Side-chain replacements in a nanobody against a plasmid stabilization protein

The target is a plasmid stabilization protein from unclassified Desulfobacteraceae.

Target sequence: MRIEITKSAKKDLSDLEQTDRERILRAIFNFREHPETADIRKLKGKPVRWRLRVGVFRIIFEMNQEENIIYILSVRHRKEAYR

Starting nanobody, numbered sequentially rather than by an antibody scheme: QVQLVETGGGLVQAGGSLRLSCAASGNTSNLFAMGWYRQAPGKQRELVAAIVEGGLTNYADSVQGRFTISRDNAKNAVYLQMNSLTPEDTAVYFCNAKVFPSEYSSRKIDYWGQGTQVTVSS

The two are predicted to dock like this:
């Protein structure tokens, strides 16, 4: 699947320090390569969304099988992930 | 609880093909991932192929391009098409399912089949 980072998620990433941004981007790539072992969980609601945990951050994403695309929707700090 | 039933193993000559099947039954509502792992004598169990909800796949480097995993969500079944088999593919193949124990759990539970022998003669 191809990774698409939305404008909102790009903004979230740009607000982070470089080391955190790099760590998150590596984790997103690792998820695509090893999805069966990734530290993710399914979120309640529709459309179906997922959360990837990376340290204190939570990456919200969708998988669109028809388009063969993973959409990275937002990057949230642990405290904000439940809003 | 999830039960896994594997079929399709056997003896085949090098260069041949086999198709493994695995059907999951029981509480499959939170079934995240299915796949195959294999274990040869004296080796640790290793991933062969996995497919997750949403359709992402992972293949071991040694089987990339030769093996194809697919999933039938209506049957809660997963299939492994194994082409161009070599003696190095000889192993017991185990079906695996990864299930969230509840809708809100971040932890996954692994369920395993009994294993099916695949033997590739030279």

However plausible they seem, the structures and binding effects described here are computed, not measured.

Phe32→Tyr, in the binder's CDR1, is predicted to improve binding. The phenylalanine rests against target Glu36, Ile40 and Trp50. Tyrosine keeps those contacts, also touches target Pro35 and hydrogen bonds to its backbone. The added hydroxyl apparently finds a partner without spoiling the ring's fit. This variant becomes the parent, the design on which further replacements are made.

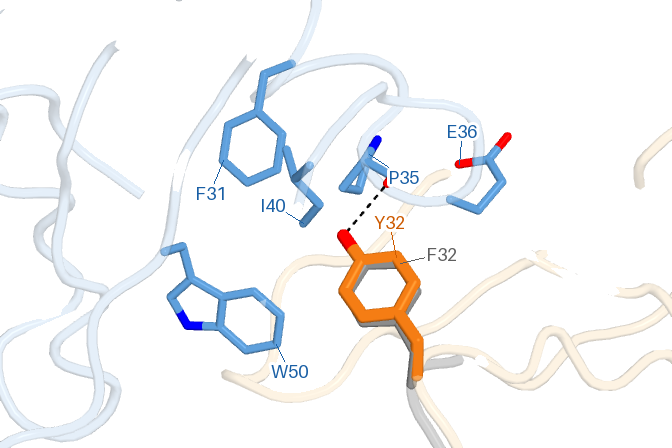
Phe32→Tyr, with the old side chain gray, the new one orange, and target Phe31, Pro35, Glu36, Ile40 and Trp50 blue. Only one of the repeated predictions is pictured each time, with dashes for its possible hydrogen bonds; the text counts only contacts that most of the models share.

The variant with Phe100→Trp and Pro101→Val, both in CDR3, is expected to bind more strongly. Phe100 touches target Trp50, while the larger tryptophan also reaches Arg41 and Lys42 and hydrogen bonds to the Ile40 backbone. Position 101 makes no lasting contact either way, but removing proline may reshape the loop: binder Ser102 and Glu103 take over from Tyr104 in bonding to target Arg41, and Glu103 forms a salt bridge with target Lys44. Either replacement could be responsible, and both pass into the new parent.

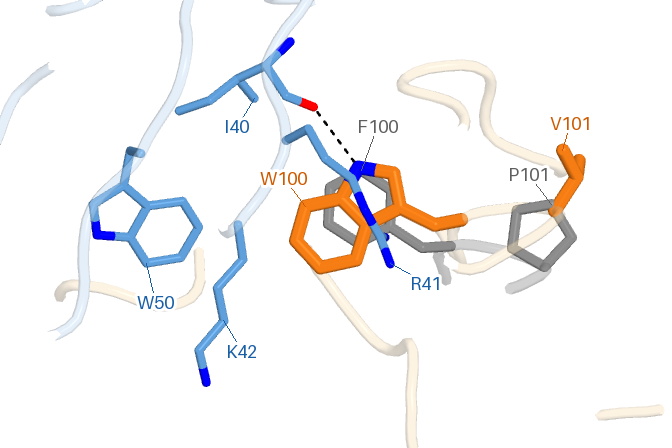
Phe100→Trp and Pro101→Val with target Ile40, Arg41, Lys42 and Trp50.

In predicted binding, Glu103→Asp leaves the binder on par with the parent, which is retained. The shorter acid preserves both the backbone hydrogen bond to target Arg41 and the salt bridge with Lys44, so length seems to matter little here.

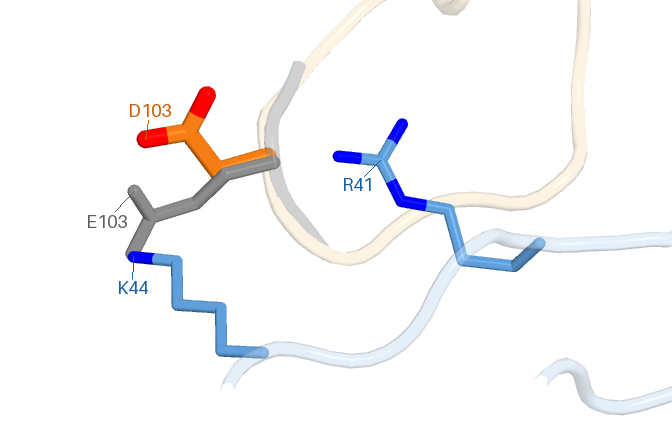
Glu103→Asp with target Arg41 and Lys44.

Once Gly54→Arg in CDR2 and Tyr104→Lys in CDR3 are made, the binder is expected to grip more loosely than the parent. Glycine's backbone bonds to target Gln65, whereas arginine lies against that residue and bonds to its backbone. Position 104 only grazes target Arg41 and Arg51, before and after. Lysine may be unwelcome near those positive charges, but its effect is not isolated. The pair is dropped.

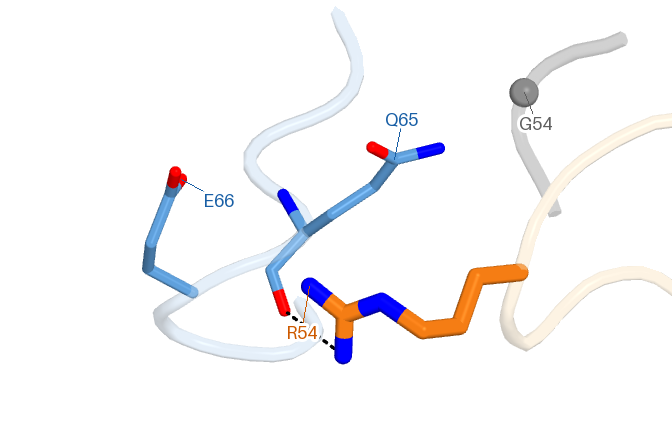
Gly54→Arg near target Gln65 and Glu66, with the parent laid onto the new pose.

Leu56→Trp, in CDR2, is predicted to impair binding severely. Leucine nestles in a largely hydrophobic target patch of Met1, Phe31, Arg32, Pro35, Met63 and Ile70. Tryptophan keeps these contacts except Arg32, and binder Asn58 loses its hydrogen bond to target His34. The bulky ring may fit poorly, though such modest changes hardly explain so large a loss. Leucine stays.

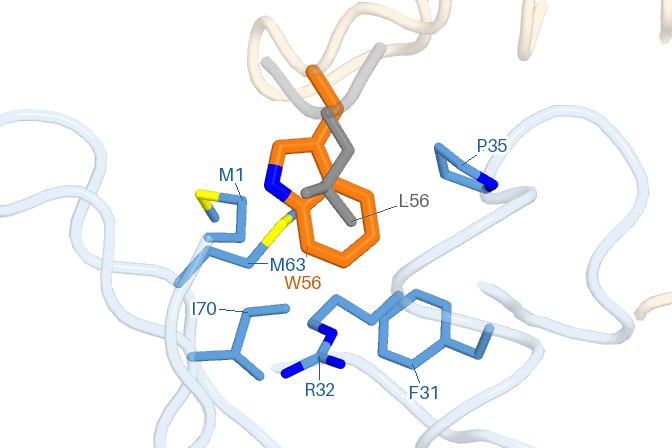
Leu56→Trp with target Met1, Phe31, Arg32, Pro35, Met63 and Ile70.

The variant with Tyr32→Asp and Gly55→Ala is expected to bind far less strongly and is discarded. It cannot be placed reliably on the target, so its contacts are unknown. Aspartate removes the ring that lay against target Ile40 and Trp50 and could repel Glu36. Alanine may also strain CDR2, although the glycine only brushes target Gln65.

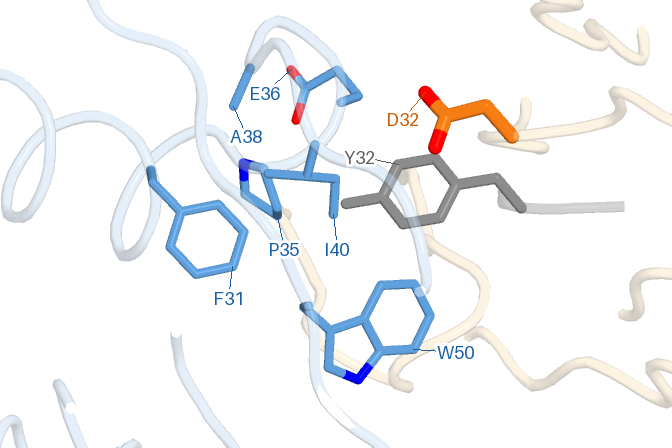
Tyr32→Asp with target Pro35, Glu36, Ile40 and Trp50.

In modelled binding, Glu53→Thr with Leu56→Asn makes the binder far inferior to the parent. No dependable complex emerges. Threonine cannot reproduce glutamate's salt bridge with target Lys42, and polar asparagine seems ill suited to leucine's hydrophobic patch. Either could account for the loss, and neither is kept.

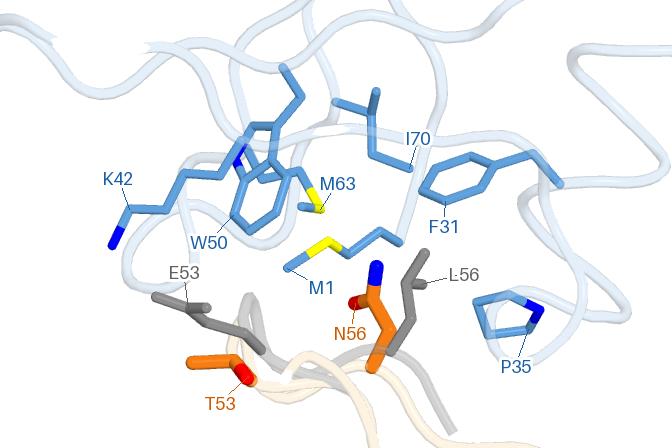
Glu53→Thr and Leu56→Asn laid onto the parent's pose, with target Phe31, Lys42, Trp50 and Met63.

With Asn58→Lys in CDR2, the predicted grip is looser than the parent's. Asparagine hydrogen bonds to target His34 and Glu36, while lysine merely skims the stretch from Glu33 to Glu36. A positive charge might seem attractive beside those acids, but the short amide's well-placed bonds appear to be worth more. Asparagine remains.

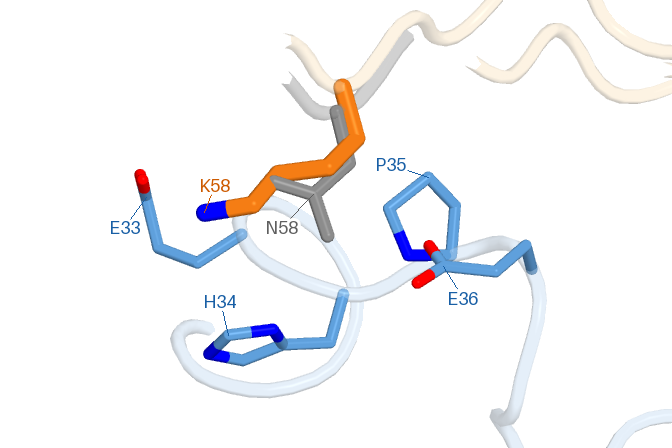
Asn58→Lys with target Glu33, His34, Pro35 and Glu36.

Together, Gly55→Glu and Glu103→Trp are predicted to impair binding greatly. Position 55, formerly almost free of the target, now pairs with its Lys42 and touches Trp50. Binder Trp103 keeps the backbone bond to target Arg41 but forfeits the Lys44 salt bridge. The binder shifts, and its Tyr32 no longer rests on target Pro35 and Trp50. The new salt bridge may come at the cost of overall fit, and the parent stands.

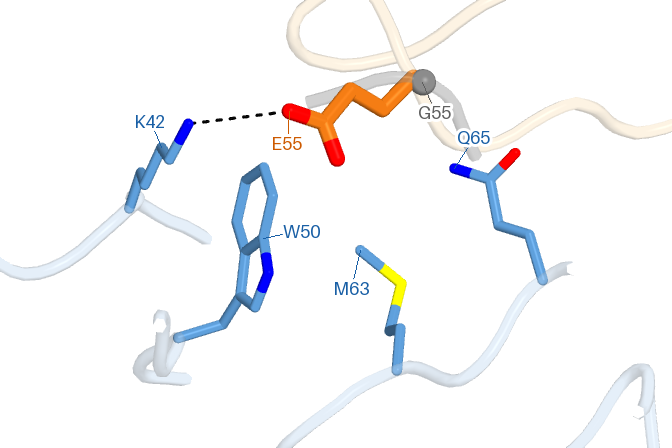
Gly55→Glu near target Lys42 and Trp50, with the parent laid onto the new pose.

The Ser102→Lys variant is expected to bind about as strongly as the parent and is not adopted. Serine's backbone bond to target Arg41 disappears, and lysine finds no stable partner. Binder Tyr104, however, settles against target Lys42, Leu43 and Lys44, perhaps offsetting this and other lost contacts.

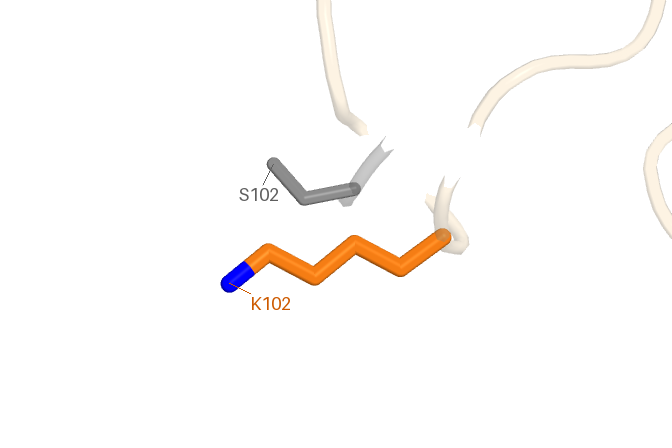
Ser102→Lys, with no target residue near enough to draw.

For predicted binding, Glu53→Gln with Glu103→Asp puts the binder level with the parent. Glutamine still touches target Trp50 and trades the Lys42 salt bridge for a hydrogen bond. Aspartate keeps the backbone bond to target Arg41 but this time misses Lys44. Neither salt bridge therefore seems essential. The parent is unchanged.

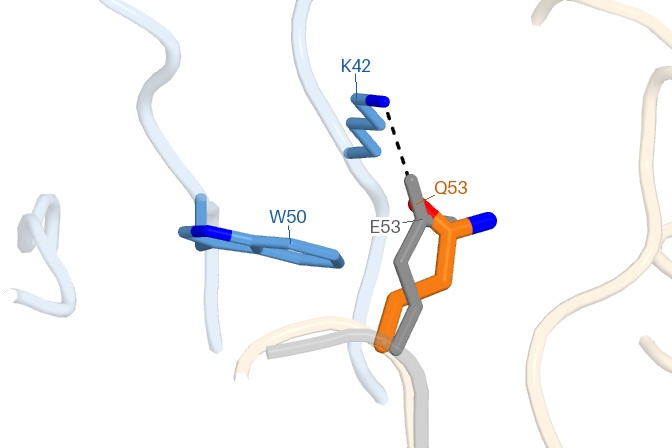
Glu53→Gln with target Lys42 and Trp50.

Once Asn30→Trp and Glu53→Asp are made, the modelled grip is about as tight as the parent's. Position 30, in CDR1, only grazes target Arg41 with either side chain, and aspartate retains glutamate's salt bridge to target Lys42 and contact with Trp50. The large ring apparently finds nothing to cover, and neither replacement is carried forward.

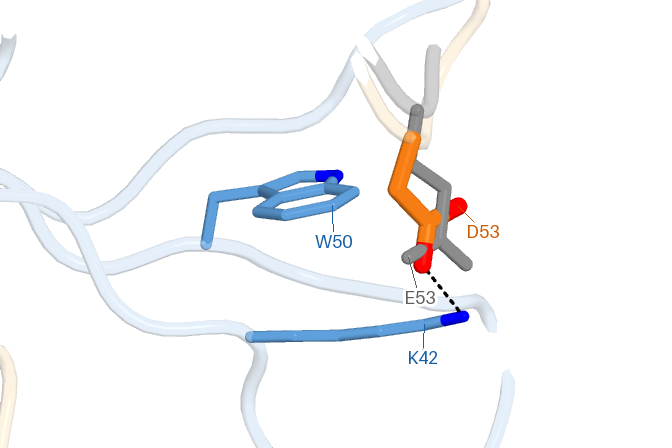
Glu53→Asp with target Lys42 and Trp50.

Gly54→Glu combined with Ser105→Thr is predicted to weaken binding. Position 54 exchanges its backbone bond to target Gln65 for contact with Trp50 and Met63, while binder Glu53 loses its packing against target Lys42 and Trp50. Position 105 stays at the fringe of target Arg41. An acid against nonpolar side chains is a plausible, unproven cause. Both replacements are set aside.

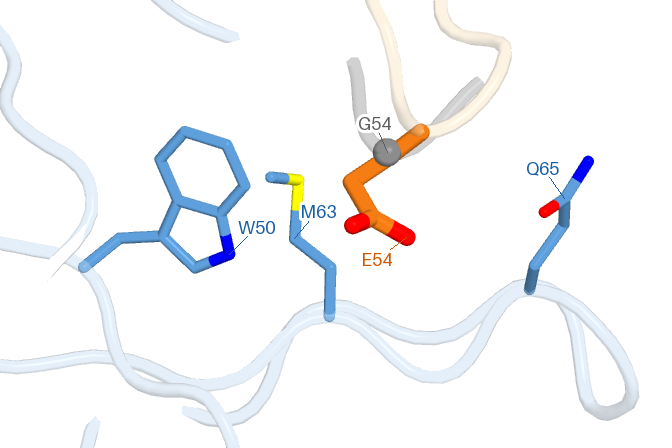
Gly54→Glu with target Trp50, Met63 and Gln65.

The Ala33→Ser variant is computed to bind about as strongly as the parent. Serine at this CDR1 position leans on target Glu36, which alanine scarcely reaches, but its hydroxyl gains no hydrogen bond to the target. Alanine is kept.

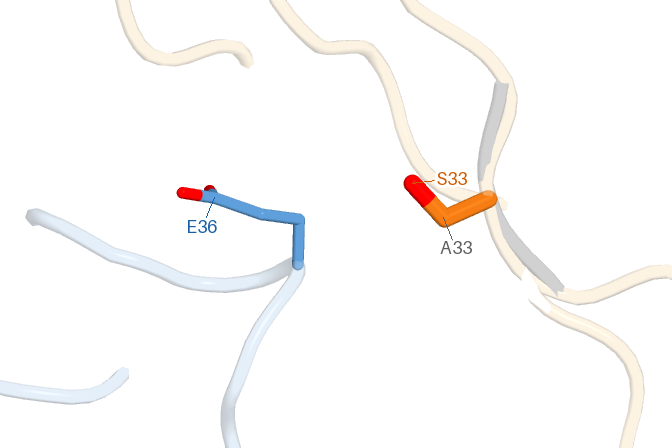
Ala33→Ser with target Glu36.

In expected binding, Tyr32→Arg with Tyr104→Gln leaves the binder far inferior to the parent. Arginine gives up tyrosine's contacts and brings a positive charge close to target Arg41, probably causing repulsion. The binder shifts, and its Glu53 loses the salt bridge with target Lys42. Position 104, previously peripheral, gains a backbone hydrogen bond to target Arg53, but the pair is rejected.

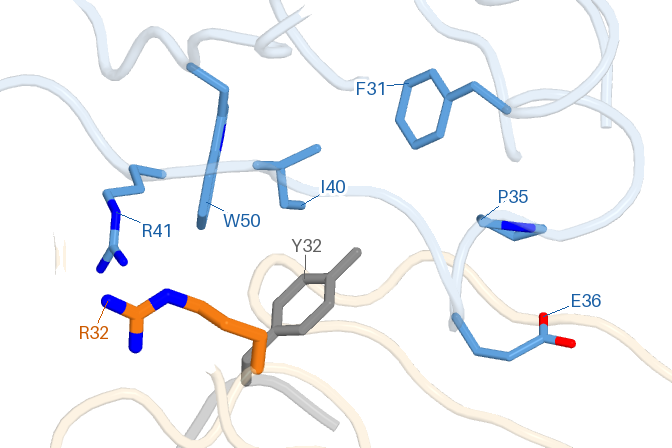
Tyr32→Arg with target Pro35, Glu36, Ile40, Arg41 and Trp50.

After Val52→Lys and Leu56→Met, both in CDR2, the binder is predicted to grip far more loosely, and no trustworthy bound arrangement is found. Valine sits against target Pro35 and Glu36, where a long, charged chain may not fit. Methionine is hydrophobic but lacks leucine's branched shape. Their effects cannot be separated, and the parent stays.

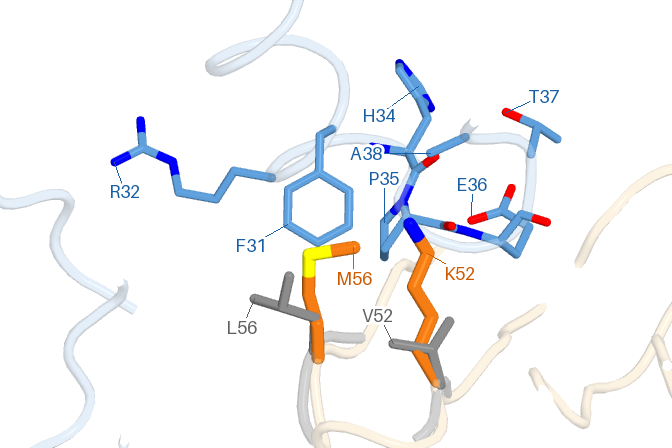
Val52→Lys and Leu56→Met laid onto the parent's pose, with target Phe31, Arg32, Pro35 and Glu36.

Gly54→Arg together with Trp100→Phe is predicted to improve binding. Arginine loses glycine's backbone bond to target Gln65 and only brushes Met1, Gln65 and Asn68. The restored phenylalanine keeps just the contact with target Trp50. Elsewhere, binder Glu53 now hydrogen bonds to target Gln65, and binder Ala33 meets target Glu36. The replaced residues' own contacts do not explain the gain, which may come from a resettling of the interface. Arg54 appeared earlier in a less favorable variant and Trp100 in a more favorable one, a reminder that a pair's outcome says little about either member. Both replacements are kept.

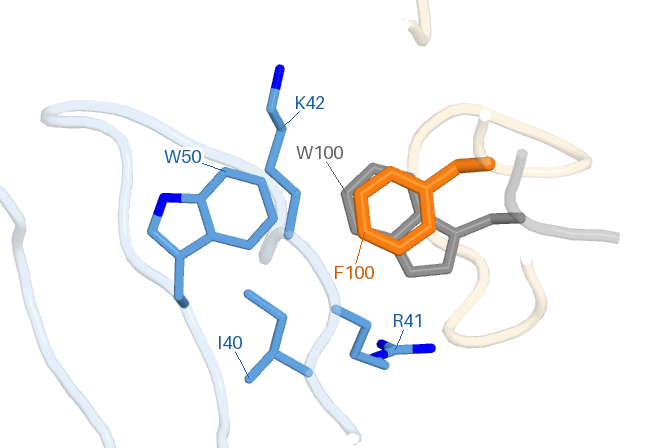
Trp100→Phe with target Ile40, Arg41, Lys42 and Trp50.

This last variant is the best overall and is predicted to bind far more strongly than the starting nanobody. Its net replacements are Phe32→Tyr, Gly54→Arg and Pro101→Val.

Final sequence: QVQLVETGGGLVQAGGSLRLSCAASGNTSNLYAMGWYRQAPGKQRELVAAIVERGLTNYADSVQGRFTISRDNAKNAVYLQMNSLTPEDTAVYFCNAKVFVSEYSSRKIDYWGQGTQVTVSS

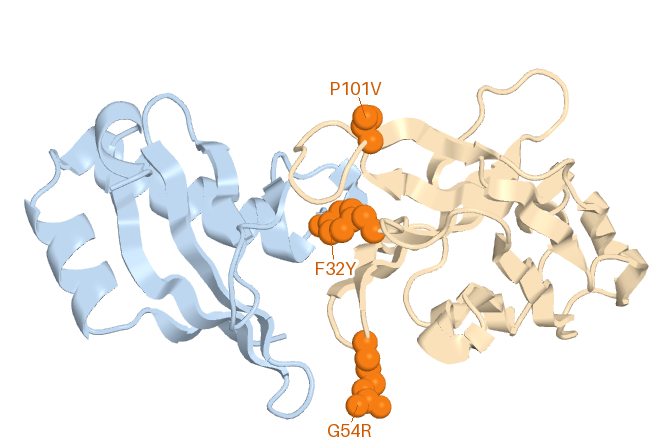
The final complex, with the target pale blue, the binder pale orange and side chains that differ from the start as orange spheres.

The predictions favor a binder that fits closely around target His34, Pro35 and Glu36. That means tyrosine at binder position 32, offering both a ring and a hydroxyl; leucine at 56, against target Met1, Arg32 and Pro35; hydrogen-bonding asparagine at 58; and probably compact valine at 52. They also favor an aromatic ring at 100 against target Trp50, best seen as phenylalanine accompanied by Arg54 and Val101, and a CDR3 backbone that bonds to target Arg41.

Binder positions 30, 33 and 102 tolerate the replacements tried, and 53 and 103 accept conservative ones. The predictions argue against tryptophan at 56 and lysine at 58. Less certainly, since the evidence comes from paired replacements, they also discourage charge at 32 or 52, an acid at 54, a polar residue at 56, and giving up Gly55 or Tyr104.